The target is a post-transcriptional regulator from Bacillales.

Target sequence: MTIRYKELFDHVDVVLQSKLEEFHFLQYQSLTEEELWNYCIDRKWRKKEIASLSISEVVATIFDLTASEVLNYHRFVSHQALDLQSELAAVLFNSGNADI

Starting binder sequence: MSEEDAKEIYRFALRNKFRIYLWKGELPSADILIEALVEAFRERGIDDPVPEEVIEEARERVEKARQ

Here is the predicted structure of the unmutated complex.
């Protein structure tokens, strides 16, 4: 799995870890550092030149994240993937275990 | 890492860790708070010293919370 904008990520890794500690304390223990990072890239900075963001901008964005917005985004992405997997599983189940 | 970048990162981590202590119903000393930051940063490979401004902010936040 590849970390997008790795140079910037490495500079703020500890910020992401600190924010993740907050979310885990608030009972969102399934959230990962990568999910926070990808949400920032895909939603918070979608119209920005990400490689040139200042550390101050990155820190401010991460500080204001809520667990619900990150979780809702990644549930949407996972729902699309799970819908495809569920359709495939239903096809395989019907094929391999058809009623007589 | 520049001095300004390190300051921003440490300040964020201080504010966030202090907030978590308060949510737990705890009030740490400034020393405990700074030691927790240093440990977390060392685990991520950051050996930069804690800026004096961040140490002073830790003391201020702890003192205000005692009032």
């Amino acid at each position: 799995m590849t970390i997008r904008y790795k140079e910037l990520f490495d500079h703020v890794d500890v910020v992401l870890q600190s924010k993740l500690e907050e979310f885990h304390f608030l009972q969102y223990q399934s959230l990962t550092e990568e999910e926070l990072w990808n949400y920032c890239i895909d939603r918070k900075w979608r119209k920005k030149e990400i490689a040139s963001l200042s550390i101050s901008e990155v820190v401010a964005t991460i500080f204001d994240l809520t667990a619900s917005e990150v979780l809702n985004y990644h549930r949407f992405v996972s729902h699309q993937a799970l819908d495809l997997q569920s359709e495939l599983a239903a096809v395989l189940f019907n094929s391999g275990n058809a009623d007589i | 890492m520049s001095e300004e970048d390190a300051k921003e990162i440490y300040r964020f981590a201080l504010r966030n860790k202090f907030r978590i202590y308060l949510w737990k119903g705890e009030l740490p000393s400034a020393d405990i708070l700074i030691e927790a930051l240093v440990e977390a940063f060392r685990e991520r490979g950051i050996d930069d010293p804690v800026p004096e401004e961040v140490i002073e902010e830790a003391r201020e936040r702890v003192e205000k919370a005692r009032q």

Every structure and binding outcome here is a computer prediction, not a measurement.

Does alanine in place of the binder's Arg44 do anything to binding at all?

Prediction: Not really, it's about neutral. In the binder's second helix, Arg44 forms salt bridges with the target's Asp13 and Glu33 and rests against Val14 and Gln17. Alanine only grazes the latter pair, while binder Glu8 picks up a contact with target Ser56. The salt bridges seem dispensable, perhaps because water competes well for surface charges. The starting design remains the incumbent, the best so far.

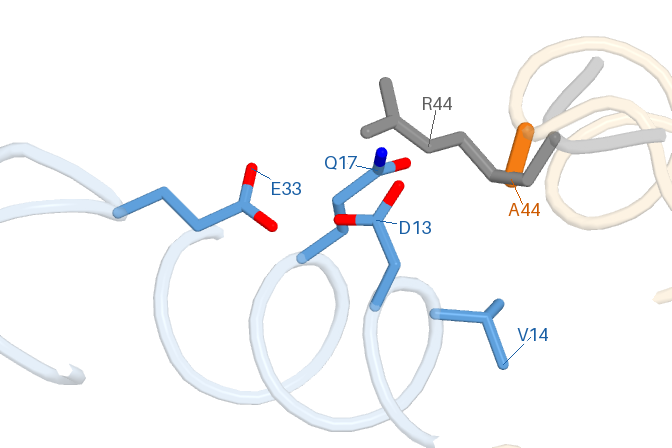
Alanine replacing binder Arg44 near target Asp13, Val14, Gln17 and Glu33, with the old side chain gray, the new one orange and target residues blue. Throughout, dashed lines are the polar contacts of just the one model drawn; the discussion ignores those that don't recur across predictions.

True or false: lysine in place of the binder's Ile20 would boost its affinity for the target.

Prediction: False; affinity falls sharply. Ile20, in the first helix, lies against the target's Glu21, Glu22 and Phe25. Lysine might look like a natural partner for those glutamates, but the model can no longer place the binder with confidence. Nonpolar packing probably matters more here than matching charges, and isoleucine stays.

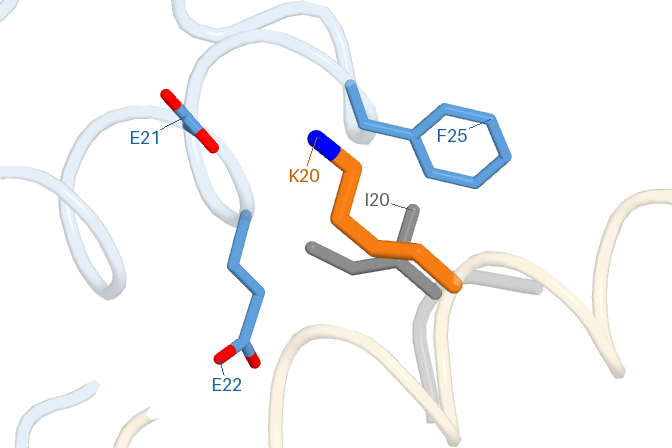
Lysine replacing binder Ile20, with target Glu21, Glu22 and Phe25.

What's arginine in place of the binder's Phe12 likely to do to binding?

Prediction: Likely diminish it greatly. Phe12 reaches from the first helix into a mostly hydrophobic patch made of the target's Val15, Ser18, Lys19, Val59, Ile62 and Phe63. With arginine, no reliable complex emerges, plausibly because burying a charge there is costly. The incumbent stands.

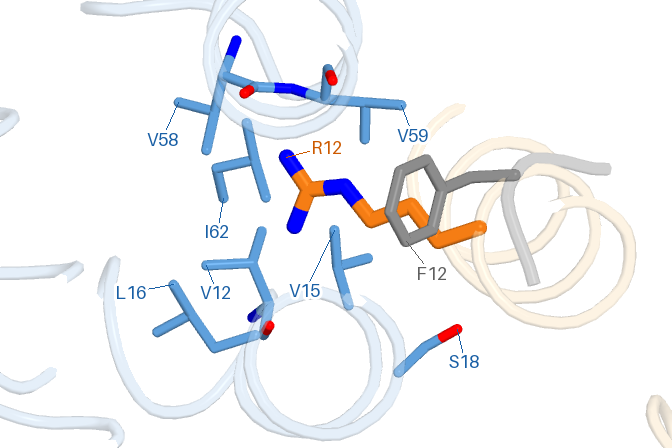
Arginine replacing binder Phe12, overlaid on the earlier design's pose near target Val15, Ser18, Val59 and Ile62.

Does phenylalanine in place of the binder's Ile20 have any effect on binding?

Prediction: Yes, it weakens it severely. Isoleucine's fit against target Glu21, Glu22 and Phe25 gives way to an uncertain binding mode. Phenylalanine is hydrophobic too, so this position appears to need a particular size and shape as well. The substitution is dropped.

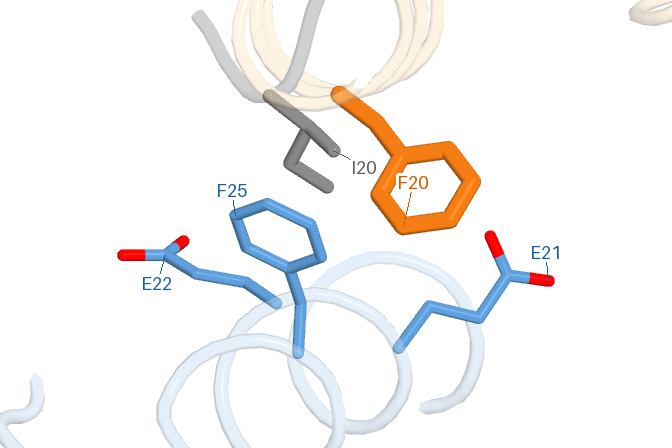
Phenylalanine replacing binder Ile20, with target Glu21, Glu22 and Phe25.

True or false: methionine in place of the binder's Trp23 would raise affinity.

Prediction: True, affinity goes up. Late in the first helix, Trp23 touches the target's Glu22, Phe25 and Leu26. Methionine keeps only the hydrophobic pair, and binder Ile46 loses touch with target Val14. Lost contacts don't explain a gain, though a flexible side chain may settle against Phe25 and Leu26 more easily than a broad, rigid ring. This design becomes the incumbent.

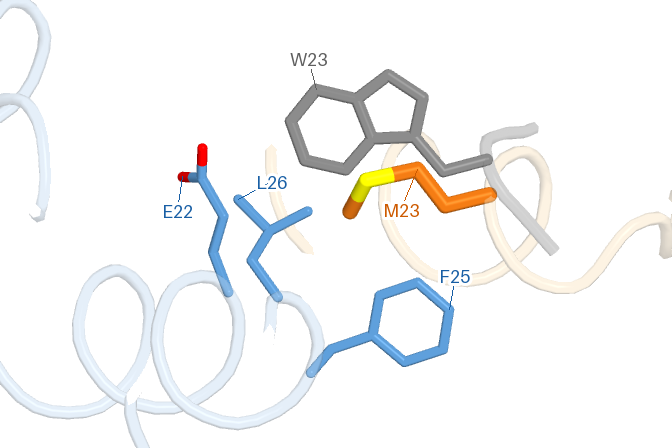
Methionine replacing binder Trp23, with target Glu22, Phe25 and Leu26.

What are methionine in place of Phe12, glutamine in place of Arg44 and lysine in place of Glu63, all in the binder, likely to do to binding?

Prediction: Likely enhance it. Met12 keeps the target's Val15, Val59 and Phe63 but lets go of Ser18, Lys19 and Ile62. Gln44 gives up the salt bridges and still leans on target Val14. Position 63, in the binder's third helix, makes no lasting contact before or after.

Elsewhere, binder Asn16 now meets target Lys19 and Phe63, binder Glu8 reaches target Val59, and binder Ile9 leaves target Val15. Methionine may give its neighbors room to settle, but no single substitution can claim the credit. All three carry forward.

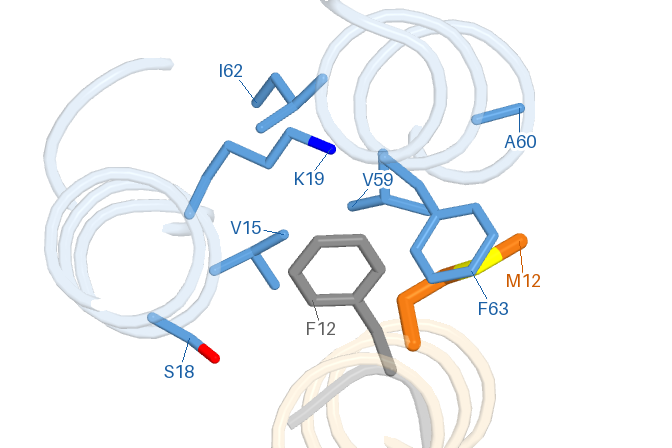
Methionine replacing binder Phe12, with target residues including Val15, Val59, Ile62 and Phe63.

Does histidine in place of the binder's Asn16 do anything to binding?

Prediction: Yes, it weakens it drastically. Midway along the first helix, Asn16 hydrogen-bonds to the side chain and backbone of target Ser18 and nestles against Lys19 and Phe63. With histidine, the model finds no convincing way to dock the binder. The larger ring probably cannot reproduce the amide's bonding geometry in so snug a space, and asparagine stays.

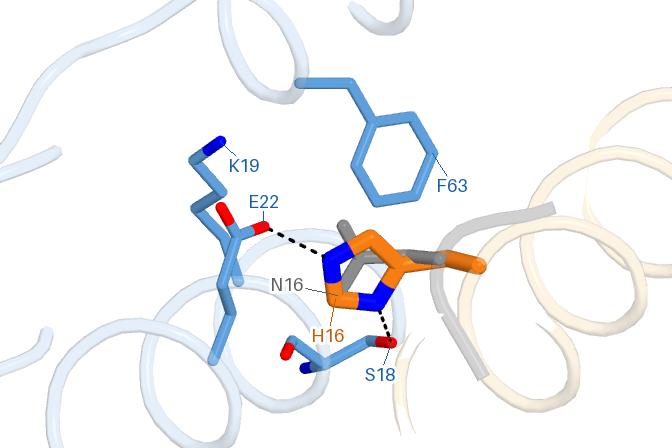
Histidine replacing binder Asn16, with target Ser18, Lys19, Glu22 and Phe63.

True or false: proline in place of the binder's Ala40 would strengthen binding.

Prediction: False; affinity drops steeply. Ala40, in the second helix, just brushes target Val14, and proline presses closer. Binder Gln44 trades its own Val14 contact for a hydrogen bond to target Asp13, while binder Arg19 loses one to the backbone of target Phe63. Proline lacks the backbone hydrogen a helix relies on, so distortion is a likely cause. The incumbent is unchanged.

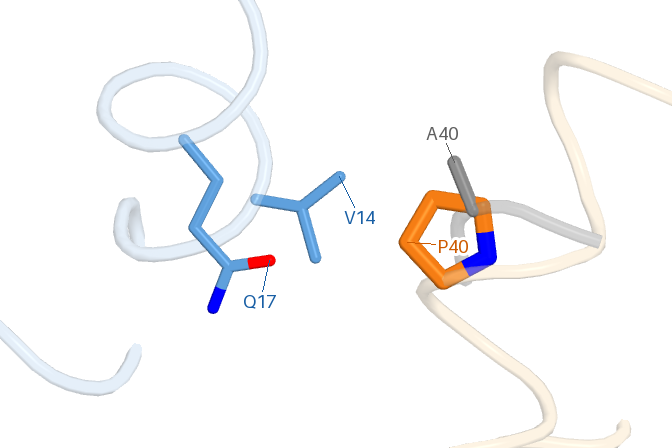
Proline replacing binder Ala40, with target Val14 and Gln17.

What's glutamine in place of the binder's Met12 likely to do to binding?

Prediction: Likely reduce it a great deal. Methionine sits among the target's Val15, Val59 and Phe63, whereas the glutamine design has no dependable bound position. The two side chains are similar in length, which points to polarity as the trouble. Methionine stays.

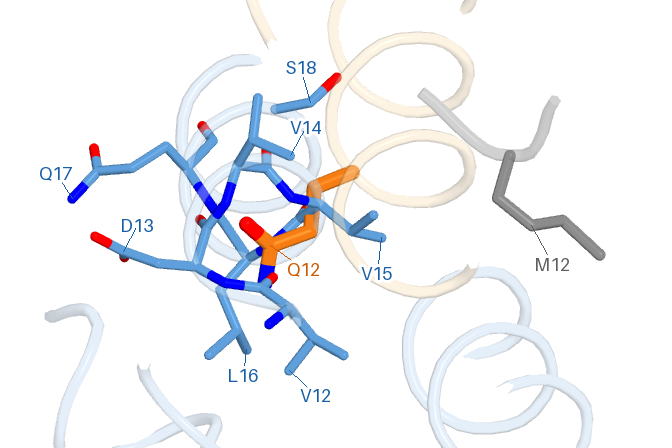
Glutamine replacing binder Met12, overlaid on the earlier design's pose beside the target stretch from Val12 to Ser18.

Does isoleucine in place of the binder's Leu27 affect binding at all?

Prediction: Yes, it strengthens it. Position 27 lies in the loop after the first helix, and neither side chain keeps up a contact with the target. The interface therefore offers no explanation, though an effect on the binder's own fold is possible. Ile27 joins the incumbent.

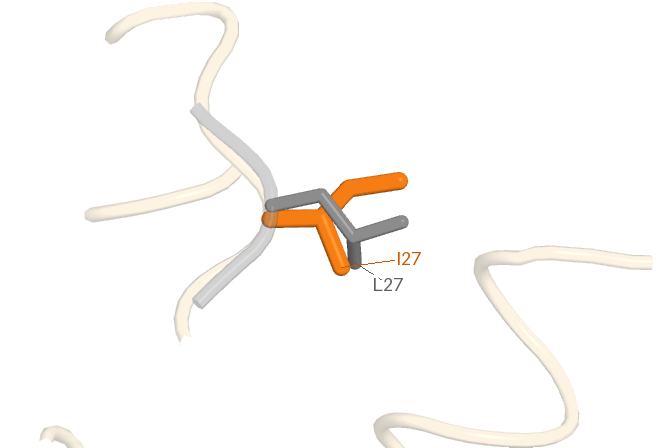
Isoleucine replacing binder Leu27, with no target residue near enough to draw.

True or false: histidine in place of the binder's Asn16 would boost affinity now that Ile27 is present.

Prediction: False; affinity plunges. Asparagine still bonds to target Ser18 and fits against Lys19 and Phe63, and histidine again leaves the docking unresolved. The loop substitution does not appear to loosen this position's demands, so Asn16 remains.

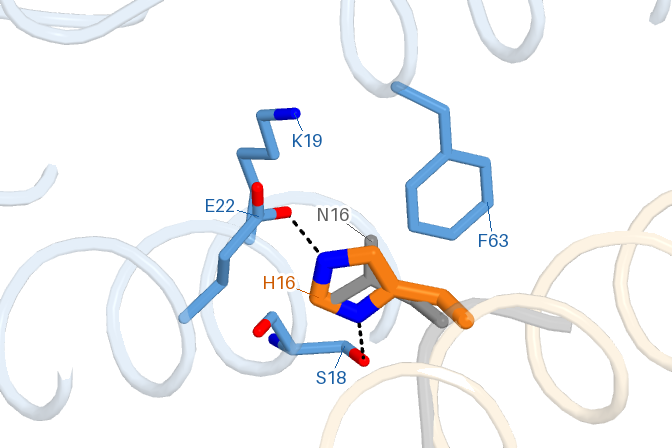
Histidine replacing binder Asn16 in the Ile27 design, with target Ser18, Lys19, Glu22 and Phe63.

What are tyrosine in place of Glu8, tyrosine in place of Met12 and histidine in place of Asn16 likely to do to the binder's affinity?

Prediction: Likely lower it sharply. These residues line one face of the first helix. On the target, Glu8 meets Ser56 and Val59, Met12 covers the hydrophobic patch, and Asn16 holds Ser18. With all three replaced, no trustworthy complex forms. Histidine alone causes a similar collapse, so this says little about either tyrosine. None is kept.

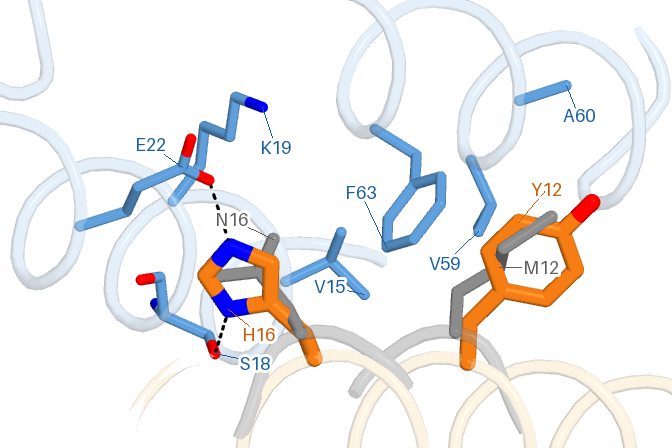
Histidine and tyrosine replacing binder Asn16 and Met12, with target residues including Val15, Ser18, Val59 and Phe63.

Does glutamine in place of the binder's Met12 change binding in the design carrying Ile27?

Prediction: Yes, it weakens it heavily. Methionine's seat on target Val15, Val59 and Phe63 again gives way to an unsettled placement. A buried amide needs hydrogen-bond partners, which those side chains cannot supply, and that may account for the loss. The incumbent holds.

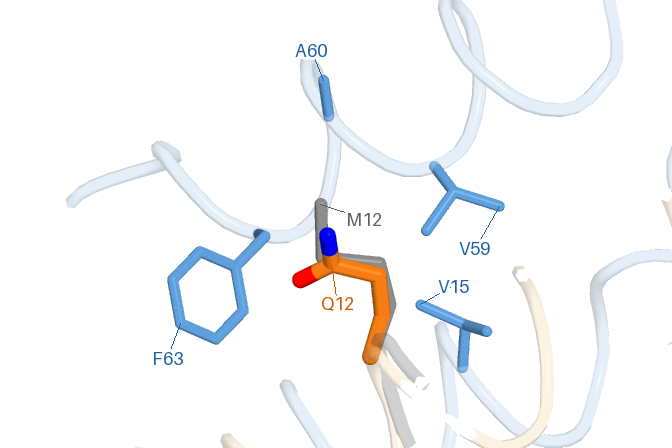
Glutamine replacing binder Met12, with target Val15, Val59, Ala60 and Phe63.

True or false: glutamate in place of the binder's Ala40 would improve affinity.

Prediction: False; affinity goes far down. Where alanine skims target Val14, glutamate extends to Ser18 and brings its negative charge close to Glu21. Binder Ile9 and Gln44 gain contacts with target Val15 and Gln17, respectively, but binder Met12 slips off Val15 and Asn16 packs less closely on Ser18. Repulsion and crowding probably both contribute. Alanine stays.

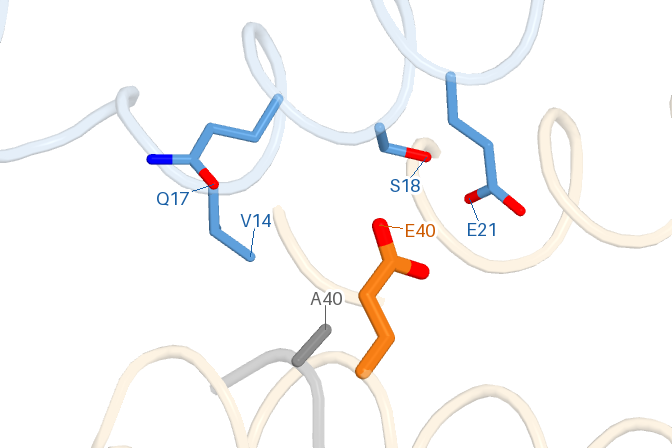
Glutamate replacing binder Ala40, with target Val14, Gln17, Ser18 and Glu21.

What's leucine in place of the binder's Ile20 likely to do to binding?

Prediction: Likely diminish it, though less severely than lysine or phenylalanine. In the incumbent, isoleucine rests on target Glu21 and Glu22, while leucine leans on Phe25 instead. Binder Asn16 also loses its hydrogen bond to the backbone of target Ser18 and its contact with Lys19. Merely moving the side chain's branch point seems to disturb the fit, and Ile20 is retained.

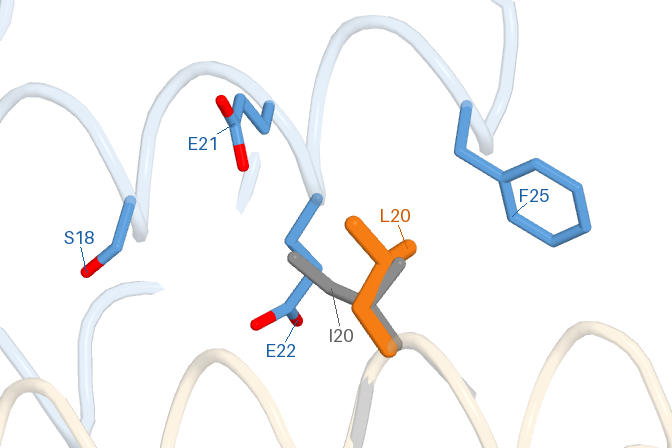
Leucine replacing binder Ile20, with target Ser18, Glu21, Glu22 and Phe25.

Does leucine in place of the binder's Ala13 do anything to binding?

Prediction: Yes, it strengthens it. Ala13, in the first helix, hardly reaches target Val15 and Ser18, but leucine settles onto Val14. Binder Asn16 shifts its backbone hydrogen bond from target Ser18 to Lys19, while binder Glu8 and Met12 lose target Val59 and Val15, respectively. Covering the hydrophobic Val14 plausibly outweighs those losses. This is the new incumbent.

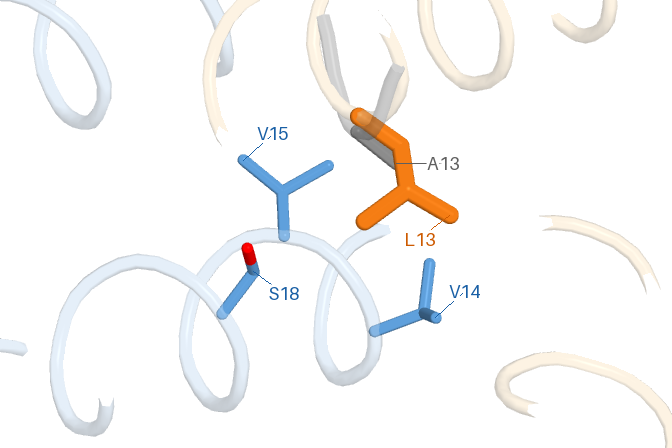
Leucine replacing binder Ala13, with target Val14, Val15 and Ser18.

True or false: lysine in place of Glu8, phenylalanine in place of Ile9 and alanine in place of Lys17 would boost the binder's affinity.

Prediction: False; affinity falls a long way. In the first helix, Glu8 touches target Ser56, Ile9 rests on target Ile55, and Lys17 forms a salt bridge with target Glu21. The new design has no clear binding mode. The reversed charge, the added bulk or the lost salt bridge could each be responsible, and all three substitutions are discarded.

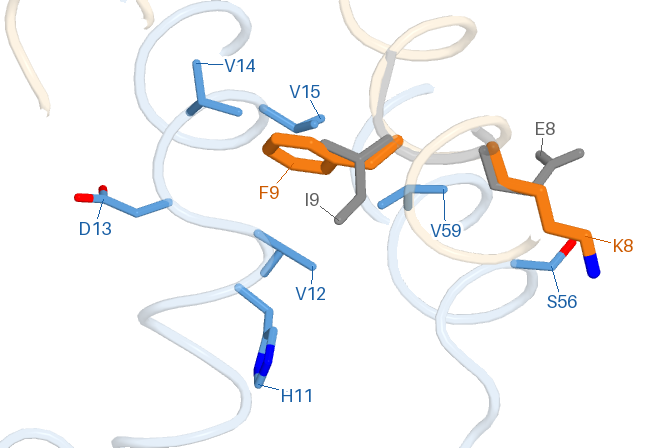
Phenylalanine and lysine replacing binder Ile9 and Glu8, overlaid on the earlier design's pose near target His11, Val15, Ser56 and Val59.

The best design overall carries Met12, Leu13, Met23, Ile27, Gln44 and Lys63. It is predicted to bind far better than the starting design, and its interface is modelled with confidence.

Final binder sequence: MSEEDAKEIYRMLLRNKFRIYLMKGEIPSADILIEALVEAFREQGIDDPVPEEVIEEARERVKKARQ

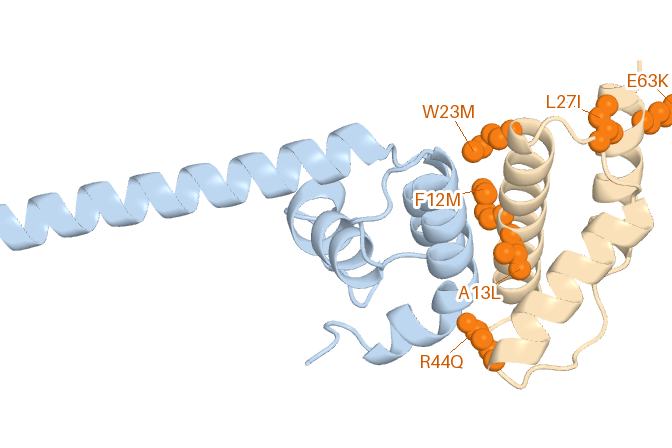
The final complex, with the target pale blue, the binder pale orange and side chains that differ from the start as orange spheres.

For this target, the predictions favor an interface carried mainly by the binder's first helix. Position 12 wants a nonpolar side chain, such as methionine, against target Val59, Ala60 and Phe63. Leucine suits position 13, where it joins binder Phe41 on target Val14, and methionine suits position 23 over target Phe25 and Leu26. Shape appears critical at position 20, where isoleucine fits against target Glu21 and Glu22. Position 16 favors asparagine's compact amide, which in the final model hydrogen-bonds to target Ser18, Glu22 and the backbone of Lys19.

Binder Lys17 and Arg19 form salt bridges with target Glu21 and Glu22, although neither is tested alone. Position 44 can do without its charge, and the loop favors isoleucine at 27 for reasons the contacts don't reveal. The predictions argue against charged or polar side chains at 12, histidine at 16, and lysine, phenylalanine or even leucine at 20. At position 40, they favor a small, helix-friendly alanine over proline or glutamate.